# An antibody Fv against an HTH hxlR-type domain-containing protein

The binder covers a largely helical patch of this HTH hxlR-type domain-containing protein, where charged side chains lie among leucines, threonines and a proline.

Target sequence: MTIYEKGPVCPVATTVNLIGSKWKLLILRELLTKTMRFKELERNIEGISQKMLTQDLRKLEQDGIVIRTVYAEVPPRVEYSLSELGETLRPIIHELRSWGLDYLELEKTQNVPNSK

Starting Fv: VH: EVQLVESGAEVKKPGASVKVSCKASGYDFDNHGIHWVRQAPGQRLEWMGWIYPQVGFAKYSQKFQDRVTITRDTSASTAYMELSSLRSEDTAIYYCARLSRYTTTSGGTTTHIVLDYWGQGTLVTVSS VL: QSALTQPASVSGSPGQSITISCTGTSSDVGYDDSVSWFQQHPGKAPKLMLYDASIRPSGVSSRFSGSKSGNTASLTISGLQAEDEADYYCSSTTVYPIEVFGGGTKLTVL

This is the structural model for those sequences.
Amino acid sequence: MTIYEKGPVCPVATTVNLIGSKWKLLILRELLTKTMRFKELERNIEGISQKMLTQDLRKLEQDGIVIRTVYAEVPPRVEYSLSELGETLRPIIHELRSWGLDYLELEKTQNVPNSK
Amino acid sequence: EVQLVESGAEVKKPGASVKVSCKASGYDFDNHGIHWVRQAPGQRLEWMGWIYPQVGFAKYSQKFQDRVTITRDTSASTAYMELSSLRSEDTAIYYCARLSRYTTTSGGTTTHIVLDYWGQGTLVTVSS
Amino acid sequence: QSALTQPASVSGSPGQSITISCTGTSSDVGYDDSVSWFQQHPGKAPKLMLYDASIRPSGVSSRFSGSKSGNTASLTISGLQAEDEADYYCSSTTVYPIEVFGGGTKLTVL
Repeated sequence: MTIYEKGPVCPVATTVNLIGSKWKLLILRELLTKTMRFKELERNIEGISQKMLTQDLRKLEQDGIVIRTVYAEVPPRVEYSLSELGETLRPIIHELRSWGLDYLELEKTQNVPNSK
Repeated sequence: EVQLVESGAEVKKPGASVKVSCKASGYDFDNHGIHWVRQAPGQRLEWMGWIYPQVGFAKYSQKFQDRVTITRDTSASTAYMELSSLRSEDTAIYYCARLSRYTTTSGGTTTHIVLDYWGQGTLVTVSS
Repeated sequence: QSALTQPASVSGSPGQSITISCTGTSSDVGYDDSVSWFQQHPGKAPKLMLYDASIRPSGVSSRFSGSKSGNTASLTISGLQAEDEADYYCSSTTVYPIEVFGGGTKLTVL
């Protein structure tokens, strides 16, 4: 297959392809706080299945955003952390949170109980 | 055991380009970023940019972004910094430094970002 | 924002303690504990002395300590020795991976 090198690359679409799912964004939110094990992520991300978590962690690892570390202990300890590339996403996650907080505040002002 | 060995000193004329290499050993090159920092005579340390070797993703200082390119060759465990359109004020020692990121406690609350190992520096002299 | 502010020089006698300040903004030094300190002897590469404002790497003397309050980080060297005479730089991460350095402080041991 010939390598196809041309055409405009949409920067937003590039970011969406890398991190643009609910589960990937929530995984990133958790790993920005600390290194975690699989079960910690599963517990902290309400509604995620083991299948979804496994798939998205694998994709994030393949894309160089997440590091999976295996410690040679008995039993083996496996941890997930952000790579240096993943850490560059911190401002994006912060802006998502900031925008979401503003939207939640809008909902409060529009959801004033109707006394009529 | 961690070592960063840079290429030898260079003398360049204004308008030329220079490419400094930084060969890493003693660790997993792919998973530790390489920063480039320069120091002109009698001046402060000045950050130029960074690369994450696994994917080759780089970011640059706004000051240098139009003239600097940072690359790597993962099979050679080597990073490169190329500075173009050289001027006399680019005379400086150019350092590479390894970045490490780790947590102070097992699964703990603090993540550290550290320039823990430095190359010996490469003197680049720009004179007519 | 540009550089972190350090005093140009400090001096002390052998056995004394000295403190070097590093002042930034709420966007760098004041944002979190991502402050590092480097020692640089003439003709040598910088050496990491402290990271995360106060943590010593393995092999760094306990005479070196650090703290941070608000937008100012401090490096304290106790029990000054002649070999401590060097330039000292602080650095902070603004938005990862961007590093900002202080102007450097020349320490003279009298």

Every structure and binding effect here is a model's presumably reasonable guess, not a measurement. Residues are numbered sequentially along each chain, and binder residues are marked VH or VL. Each trial builds on the baseline, the best design so far, and is compared with it.

## CDR-H2 and the target helix

Does VH Tyr52Thr improve binding, or is it a liability?

Prediction: it is a severe liability. The tyrosine, in CDR-H2, lies against target Ser83, Glu84 and Leu85, while the threonine variant cannot be placed on the target with confidence. A short, branched side chain probably cannot cover what the broad ring covers. The starting design remains the baseline.

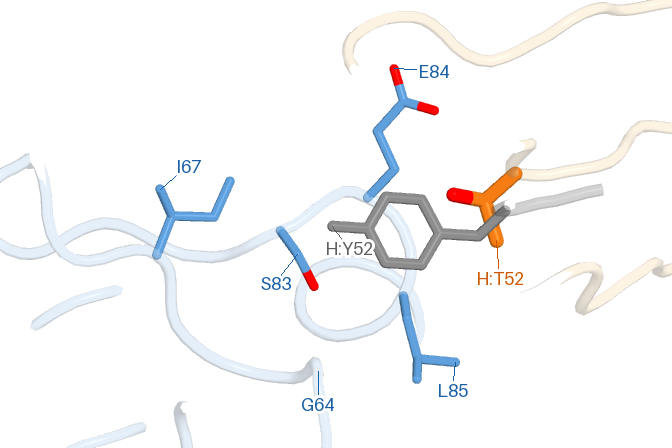
VH Tyr52Thr beside target Ser83, Glu84 and Leu85, with the old side chain gray, the new one orange and target residues blue. In every panel, a dashed line is a polar contact in that particular model; the discussion ignores those that don't recur across predictions.

Could VH Trp50Phe with VH Gly107Asp give the binder a tighter hold?

Prediction: no, a much looser hold. Trp50 hydrogen-bonds to target Glu84 and rests against it and Thr88, whereas Gly107, in CDR-H3, makes no lasting contact. No reliable binding arrangement emerges for the variant. Phenylalanine is smaller and lacks the indole NH, which may matter, but the aspartate could also be responsible.

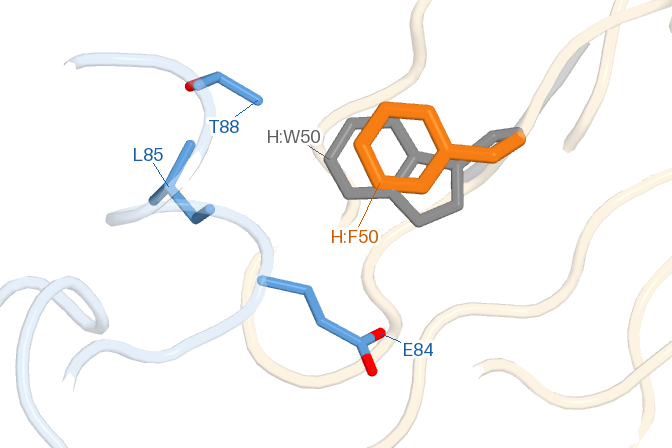
VH Trp50Phe with target Glu84, Leu85 and Thr88.

## CDR-L3 and the VH loops

Does VL Pro97Leu give better affinity than the baseline has?

Prediction: yes, better affinity. The proline, in CDR-L3, only grazes target Thr88, while leucine reaches both Thr88 and Glu84, plausibly filling space against their nonpolar carbons.

The wider interface adjusts too. VH Asn31 meets target Ile67, VH Tyr52 meets target Gly64, and VH Gln54 hydrogen-bonds to the backbone of target Glu61. VH Trp50 and VL Tyr96 lose their hydrogen bonds to target Glu84, so those bonds appear dispensable, and Trp50 also leaves target Thr88. VL Leu97 joins the baseline.

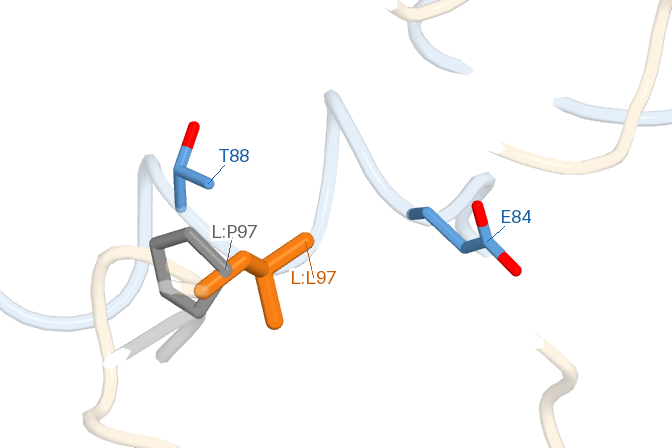
VL Pro97Leu with target Glu84 and Thr88.

Would you expect VH Gly33Asn with VH Tyr52Leu to destabilise the complex?

Prediction: yes, it is likely to be greatly destabilised. The backbone of Gly33, in CDR-H1, hydrogen-bonds to target Glu84, and Tyr52 spans target Gly64 and Ser83 through Leu85. The variant's position on the target is uncertain. Asparagine may crowd the glutamate, and leucine lacks the ring's flat face, but we cannot separate the two effects.

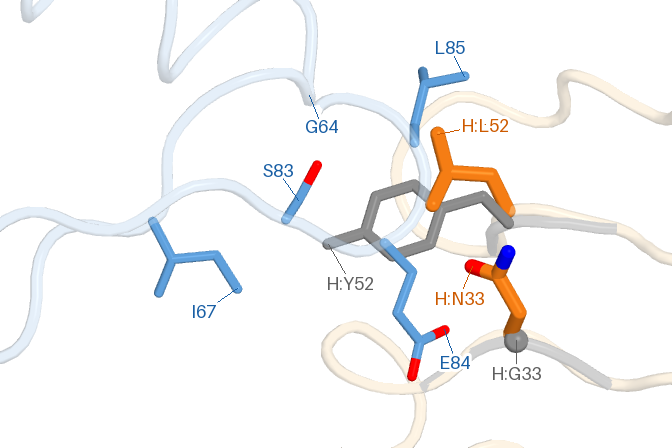
VH Gly33Asn and Tyr52Leu, laid onto the earlier design's pose, near target Ser83, Glu84 and Leu85.

What do VH Tyr52His and VL Leu97Asn together do to complex formation?

Prediction: complex formation is strongly disfavoured. Both original residues press against target Glu84, and without them the model finds no convincing fit. Histidine keeps a ring, though a smaller, more polar one, and asparagine puts an amide where leucine offers hydrocarbon. Either could weaken the packing.

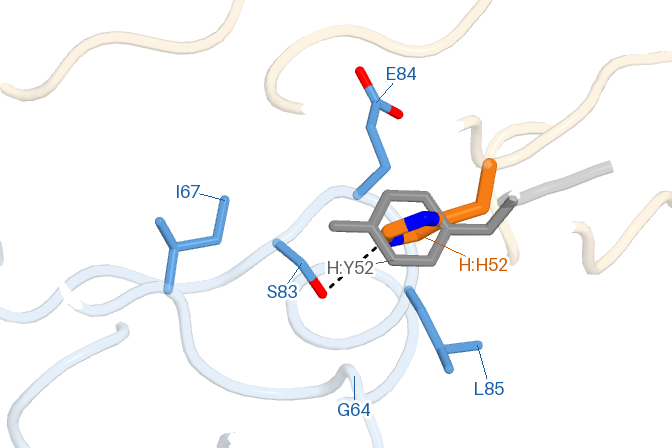
VH Tyr52His with target Gly64, Ser83, Glu84 and Leu85.

Does VH Asn31Asp with VH Thr111Ser improve binding, or is it a liability?

Prediction: it is a liability. Aspartate touches target Ile67 as asparagine does, and serine, in CDR-H3, brushes target Glu87 as threonine does. The contacts therefore do not explain the result, although added negative charge may be unwelcome near such an acidic patch.

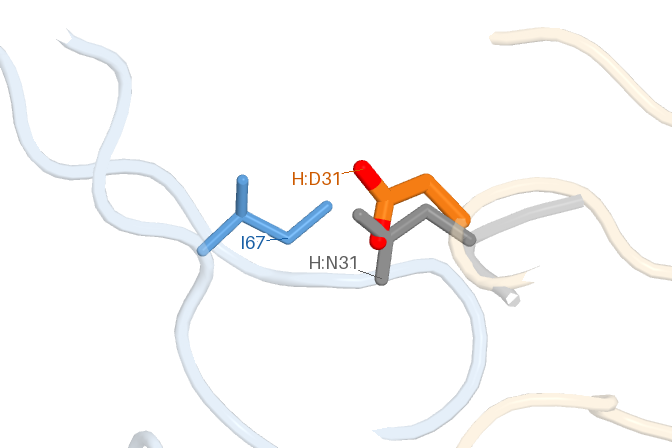
VH Asn31Asp with target Ile67.

Could VL Val95Tyr with VL Tyr96Gly give the binder a tighter hold?

Prediction: yes, a tighter hold. In the baseline, both CDR-L3 residues lean on target Pro91. Afterwards Tyr95 keeps that contact, while Gly96 just skims target Thr88. Elsewhere, VL Tyr31 gains a hydrogen bond to target Glu87, VH Trp50 returns to target Thr88, and VH Thr103 reaches target Lys34.

Aromatic rings sit well against proline, and glycine may let the loop settle, but neither mutation is tested alone. Both are carried forward.

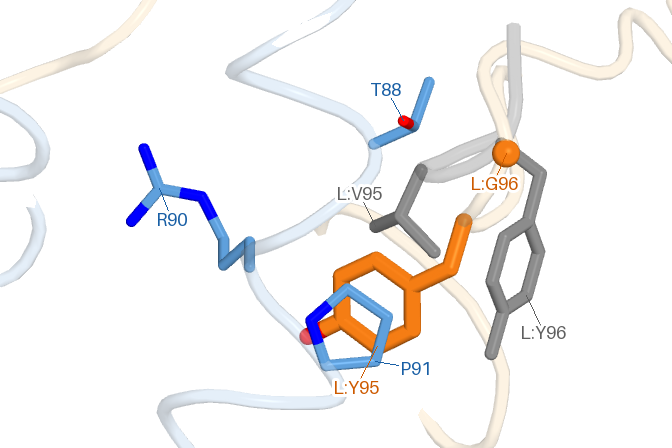
VL Val95Tyr and Tyr96Gly with target Thr88, Arg90 and Pro91.

Do VH Tyr52Asn and VL Leu97Ile give better affinity than the baseline has?

Prediction: no, far poorer affinity. Tyr52 covers its usual patch and Leu97 now touches target Glu84, Glu87 and Thr88, but the variant has no dependable docking. Asparagine, like threonine, may be too small to replace the tyrosine. That leaves us unable to judge isoleucine, which is as hydrophobic as leucine but branches nearer the backbone.

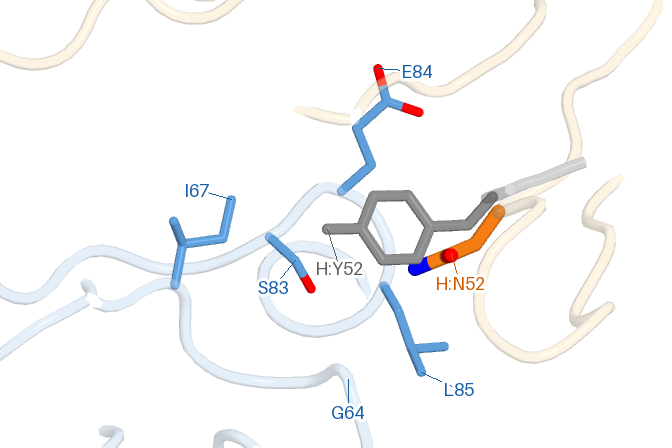
VH Tyr52Asn with target Gly64, Ser83, Glu84 and Leu85.

Would you expect VL Gly96Tyr with VL Leu97Pro to destabilise the complex?

Prediction: yes, it is likely to be badly destabilised. These mutations restore two starting residues while keeping VL Tyr95. They replace glycine's faint touch on target Thr88 and leucine's broader packing, and no trustworthy complex results. Losing the leucine is a plausible cause, though adjacent tyrosines followed by a rigid proline may also distort the loop.

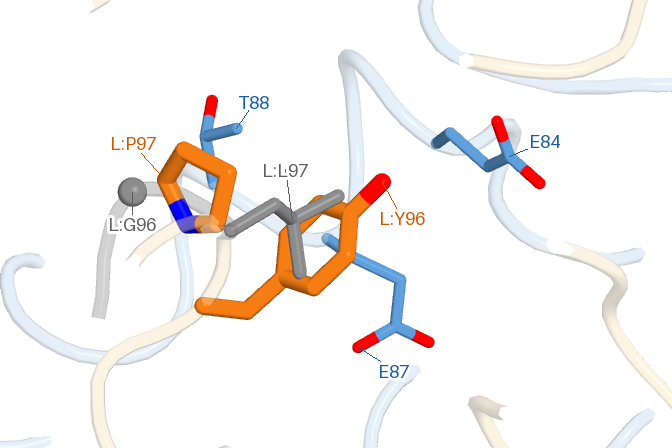
VL Gly96Tyr and Leu97Pro with target Glu84, Glu87 and Thr88.

## CDR-H3 and the surrounding loops

What do VH Leu99Val and VH Thr111Lys together do to complex formation?

Prediction: complex formation is disfavoured. Valine keeps leucine's contact with target Glu84. Thr111, however, hydrogen-bonds to target Arg90 in this baseline, and lysine finds no stable partner, perhaps because the two positive charges repel.

CDR-H3 also rearranges. VH Arg101 gives up its hydrogen bond to the backbone of target Leu82 and its packing against target Glu87, and takes over target Ile67 from VH Asn31. New hydrogen bonds from VH Thr110 to target Thr35 and from VH His112 to the target Leu82 backbone apparently do not compensate.

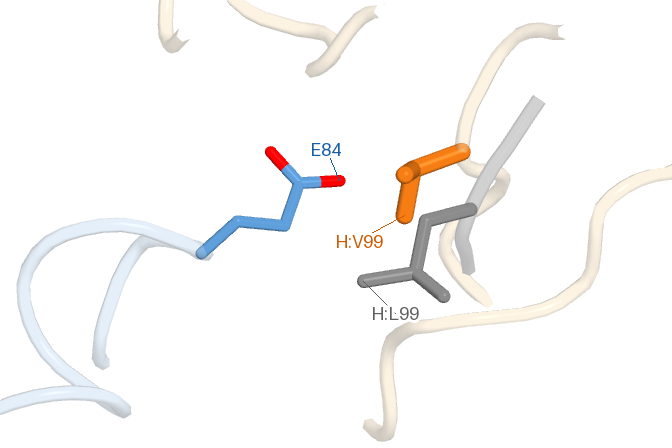
VH Leu99Val with target Glu84.

Does VH Arg101His with VL Tyr31Ala improve binding, or is it a liability?

Prediction: it is a major liability. Arg101 forms a salt bridge with target Glu87 and hydrogen-bonds to the backbone of target Leu82, despite lying near the like-charged target Arg90. Histidine, shorter and mostly neutral, only rests against target Glu84. In CDR-L1, alanine loses Tyr31's hydrogen bond to target Glu87 and its packing there and on Arg90.

VL Leu97 also leaves target Glu87, while VL Tyr95 picks up target Arg90. Stripping Glu87 of several partners at once probably explains much of the loss.

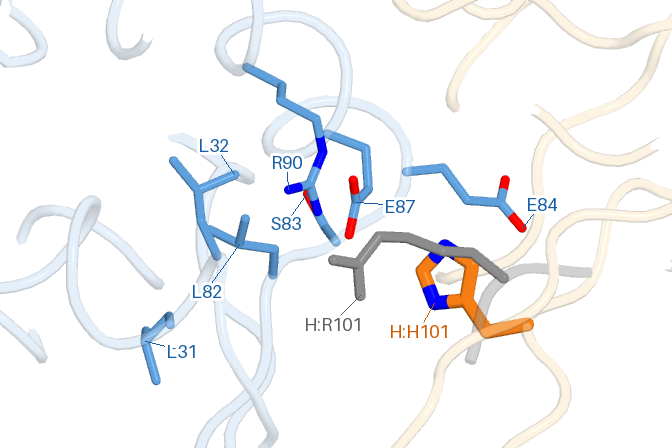
VH Arg101His with target Leu82, Glu84, Glu87 and Arg90.

Could VH Gly33Glu give the binder a tighter hold?

Prediction: no, a far looser hold. The glycine's backbone hydrogen-bonds to target Glu84, and with glutamate in its place the binding mode is unresolved. This approach probably leaves little room for a side chain, which would fit the asparagine trial too. Glutamate adds the risk of charge repulsion.

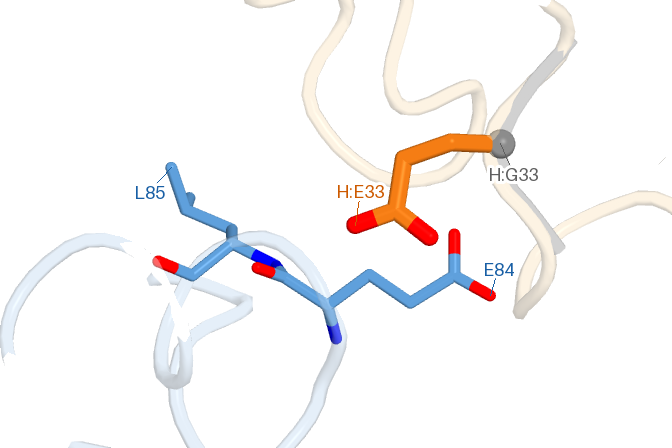
VH Gly33Glu, laid onto the earlier design's pose, near target Glu84 and Leu85.

Do VH Thr109Ile and VL Leu97His give better affinity than the baseline has?

Prediction: no, poorer affinity. Threonine sits against target Thr33, whereas isoleucine makes only glancing contact with it and Lys34. Histidine keeps target Glu84 and Thr88 and adds a hydrogen bond to the Glu84 backbone, but misses Glu87.

VL Tyr31 loses its hydrogen bond to target Glu87, and VH Thr103 leaves target Lys34. These losses seem to outweigh the gains, which include VH Val55 touching target Asp63 and VL Tyr95 touching target Arg90.

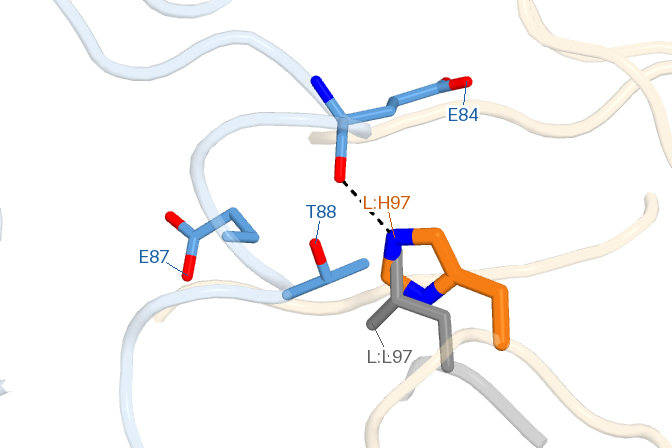
VL Leu97His with target Glu84, Glu87 and Thr88.

Would you expect VL Tyr31Ile to destabilise the complex?

Prediction: yes, it is likely to be destabilised. Tyrosine hydrogen-bonds to target Glu87 and lies against it and Arg90, while isoleucine makes no persistent contact. VL Leu97 also slips off target Glu87, and VH Thr103 off target Lys34. Taken with the alanine variant, this suggests that the position needs tyrosine's reach and polar tip.

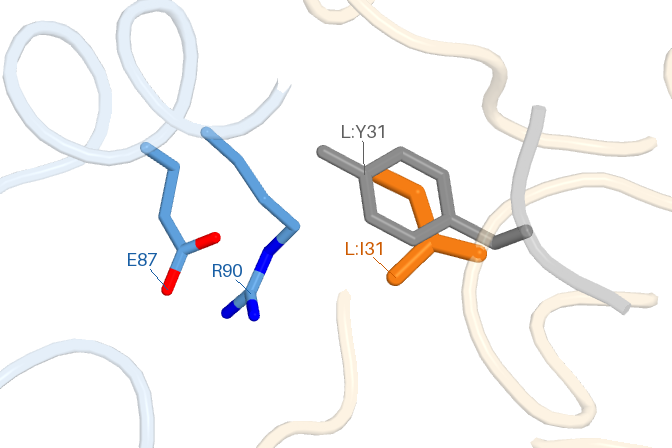
VL Tyr31Ile with target Glu87 and Arg90.

What do VH Ile113Tyr and VL Leu97Phe together do to complex formation?

Prediction: complex formation is heavily disfavoured. Tyrosine keeps isoleucine's contact with target Glu87 and adds Glu84, while phenylalanine touches the same residues as leucine. Yet VH Arg101 loses both its packing and its salt bridge with target Glu87. One or both rings may crowd it out, a cost that its greater distance from target Arg90 does not seem to repay.

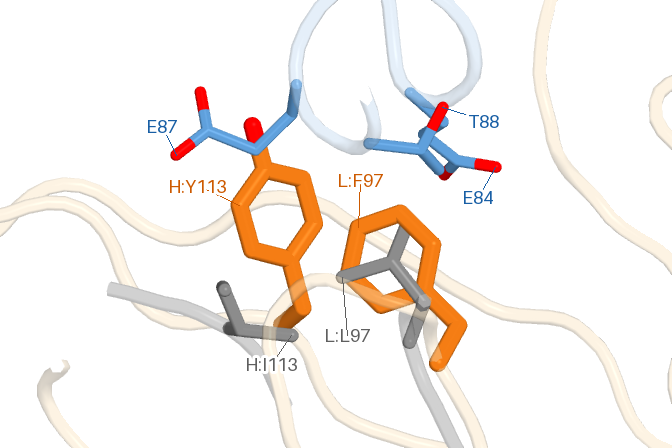
VH Ile113Tyr and VL Leu97Phe with target Glu84, Glu87 and Thr88.

## The whole interface

The best design carries VL Val95Tyr, Tyr96Gly and Pro97Leu, all in CDR-L3. It is predicted to bind far better than the starting Fv, and its modelled interface is moderately confident.

Final Fv: VH: EVQLVESGAEVKKPGASVKVSCKASGYDFDNHGIHWVRQAPGQRLEWMGWIYPQVGFAKYSQKFQDRVTITRDTSASTAYMELSSLRSEDTAIYYCARLSRYTTTSGGTTTHIVLDYWGQGTLVTVSS VL: QSALTQPASVSGSPGQSITISCTGTSSDVGYDDSVSWFQQHPGKAPKLMLYDASIRPSGVSSRFSGSKSGNTASLTISGLQAEDEADYYCSSTTYGLIEVFGGGTKLTVL

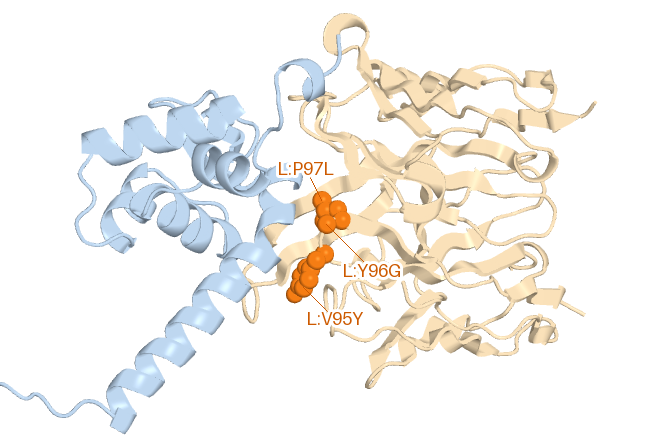
The final complex, with the target pale blue, the binder pale orange and side chains that differ from the start shown as orange spheres.

So what does this target want? The predictions favour close packing along the target helix from Glu84 to Pro91. Around target Glu84, they favour glycine at VH 33, a broad tyrosine ring at VH 52 and hydrophobic leucine at VL 97. At target Glu87, they favour long side chains with polar ends, with VL Tyr31 supplying a hydrogen bond and VH Arg101 a salt bridge. Near target Pro91, they favour VL Tyr95 and Gly96 as a pair. The case for keeping VH Trp50, Arg101 and Thr111 rests only on combined mutations.

The predictions argue against shrinking VH Tyr52, placing a side chain, especially an acidic one, at VH 33, or adding bulk that displaces the partners of target Glu87. Extra contacts elsewhere do not appear to make up for losing those partners.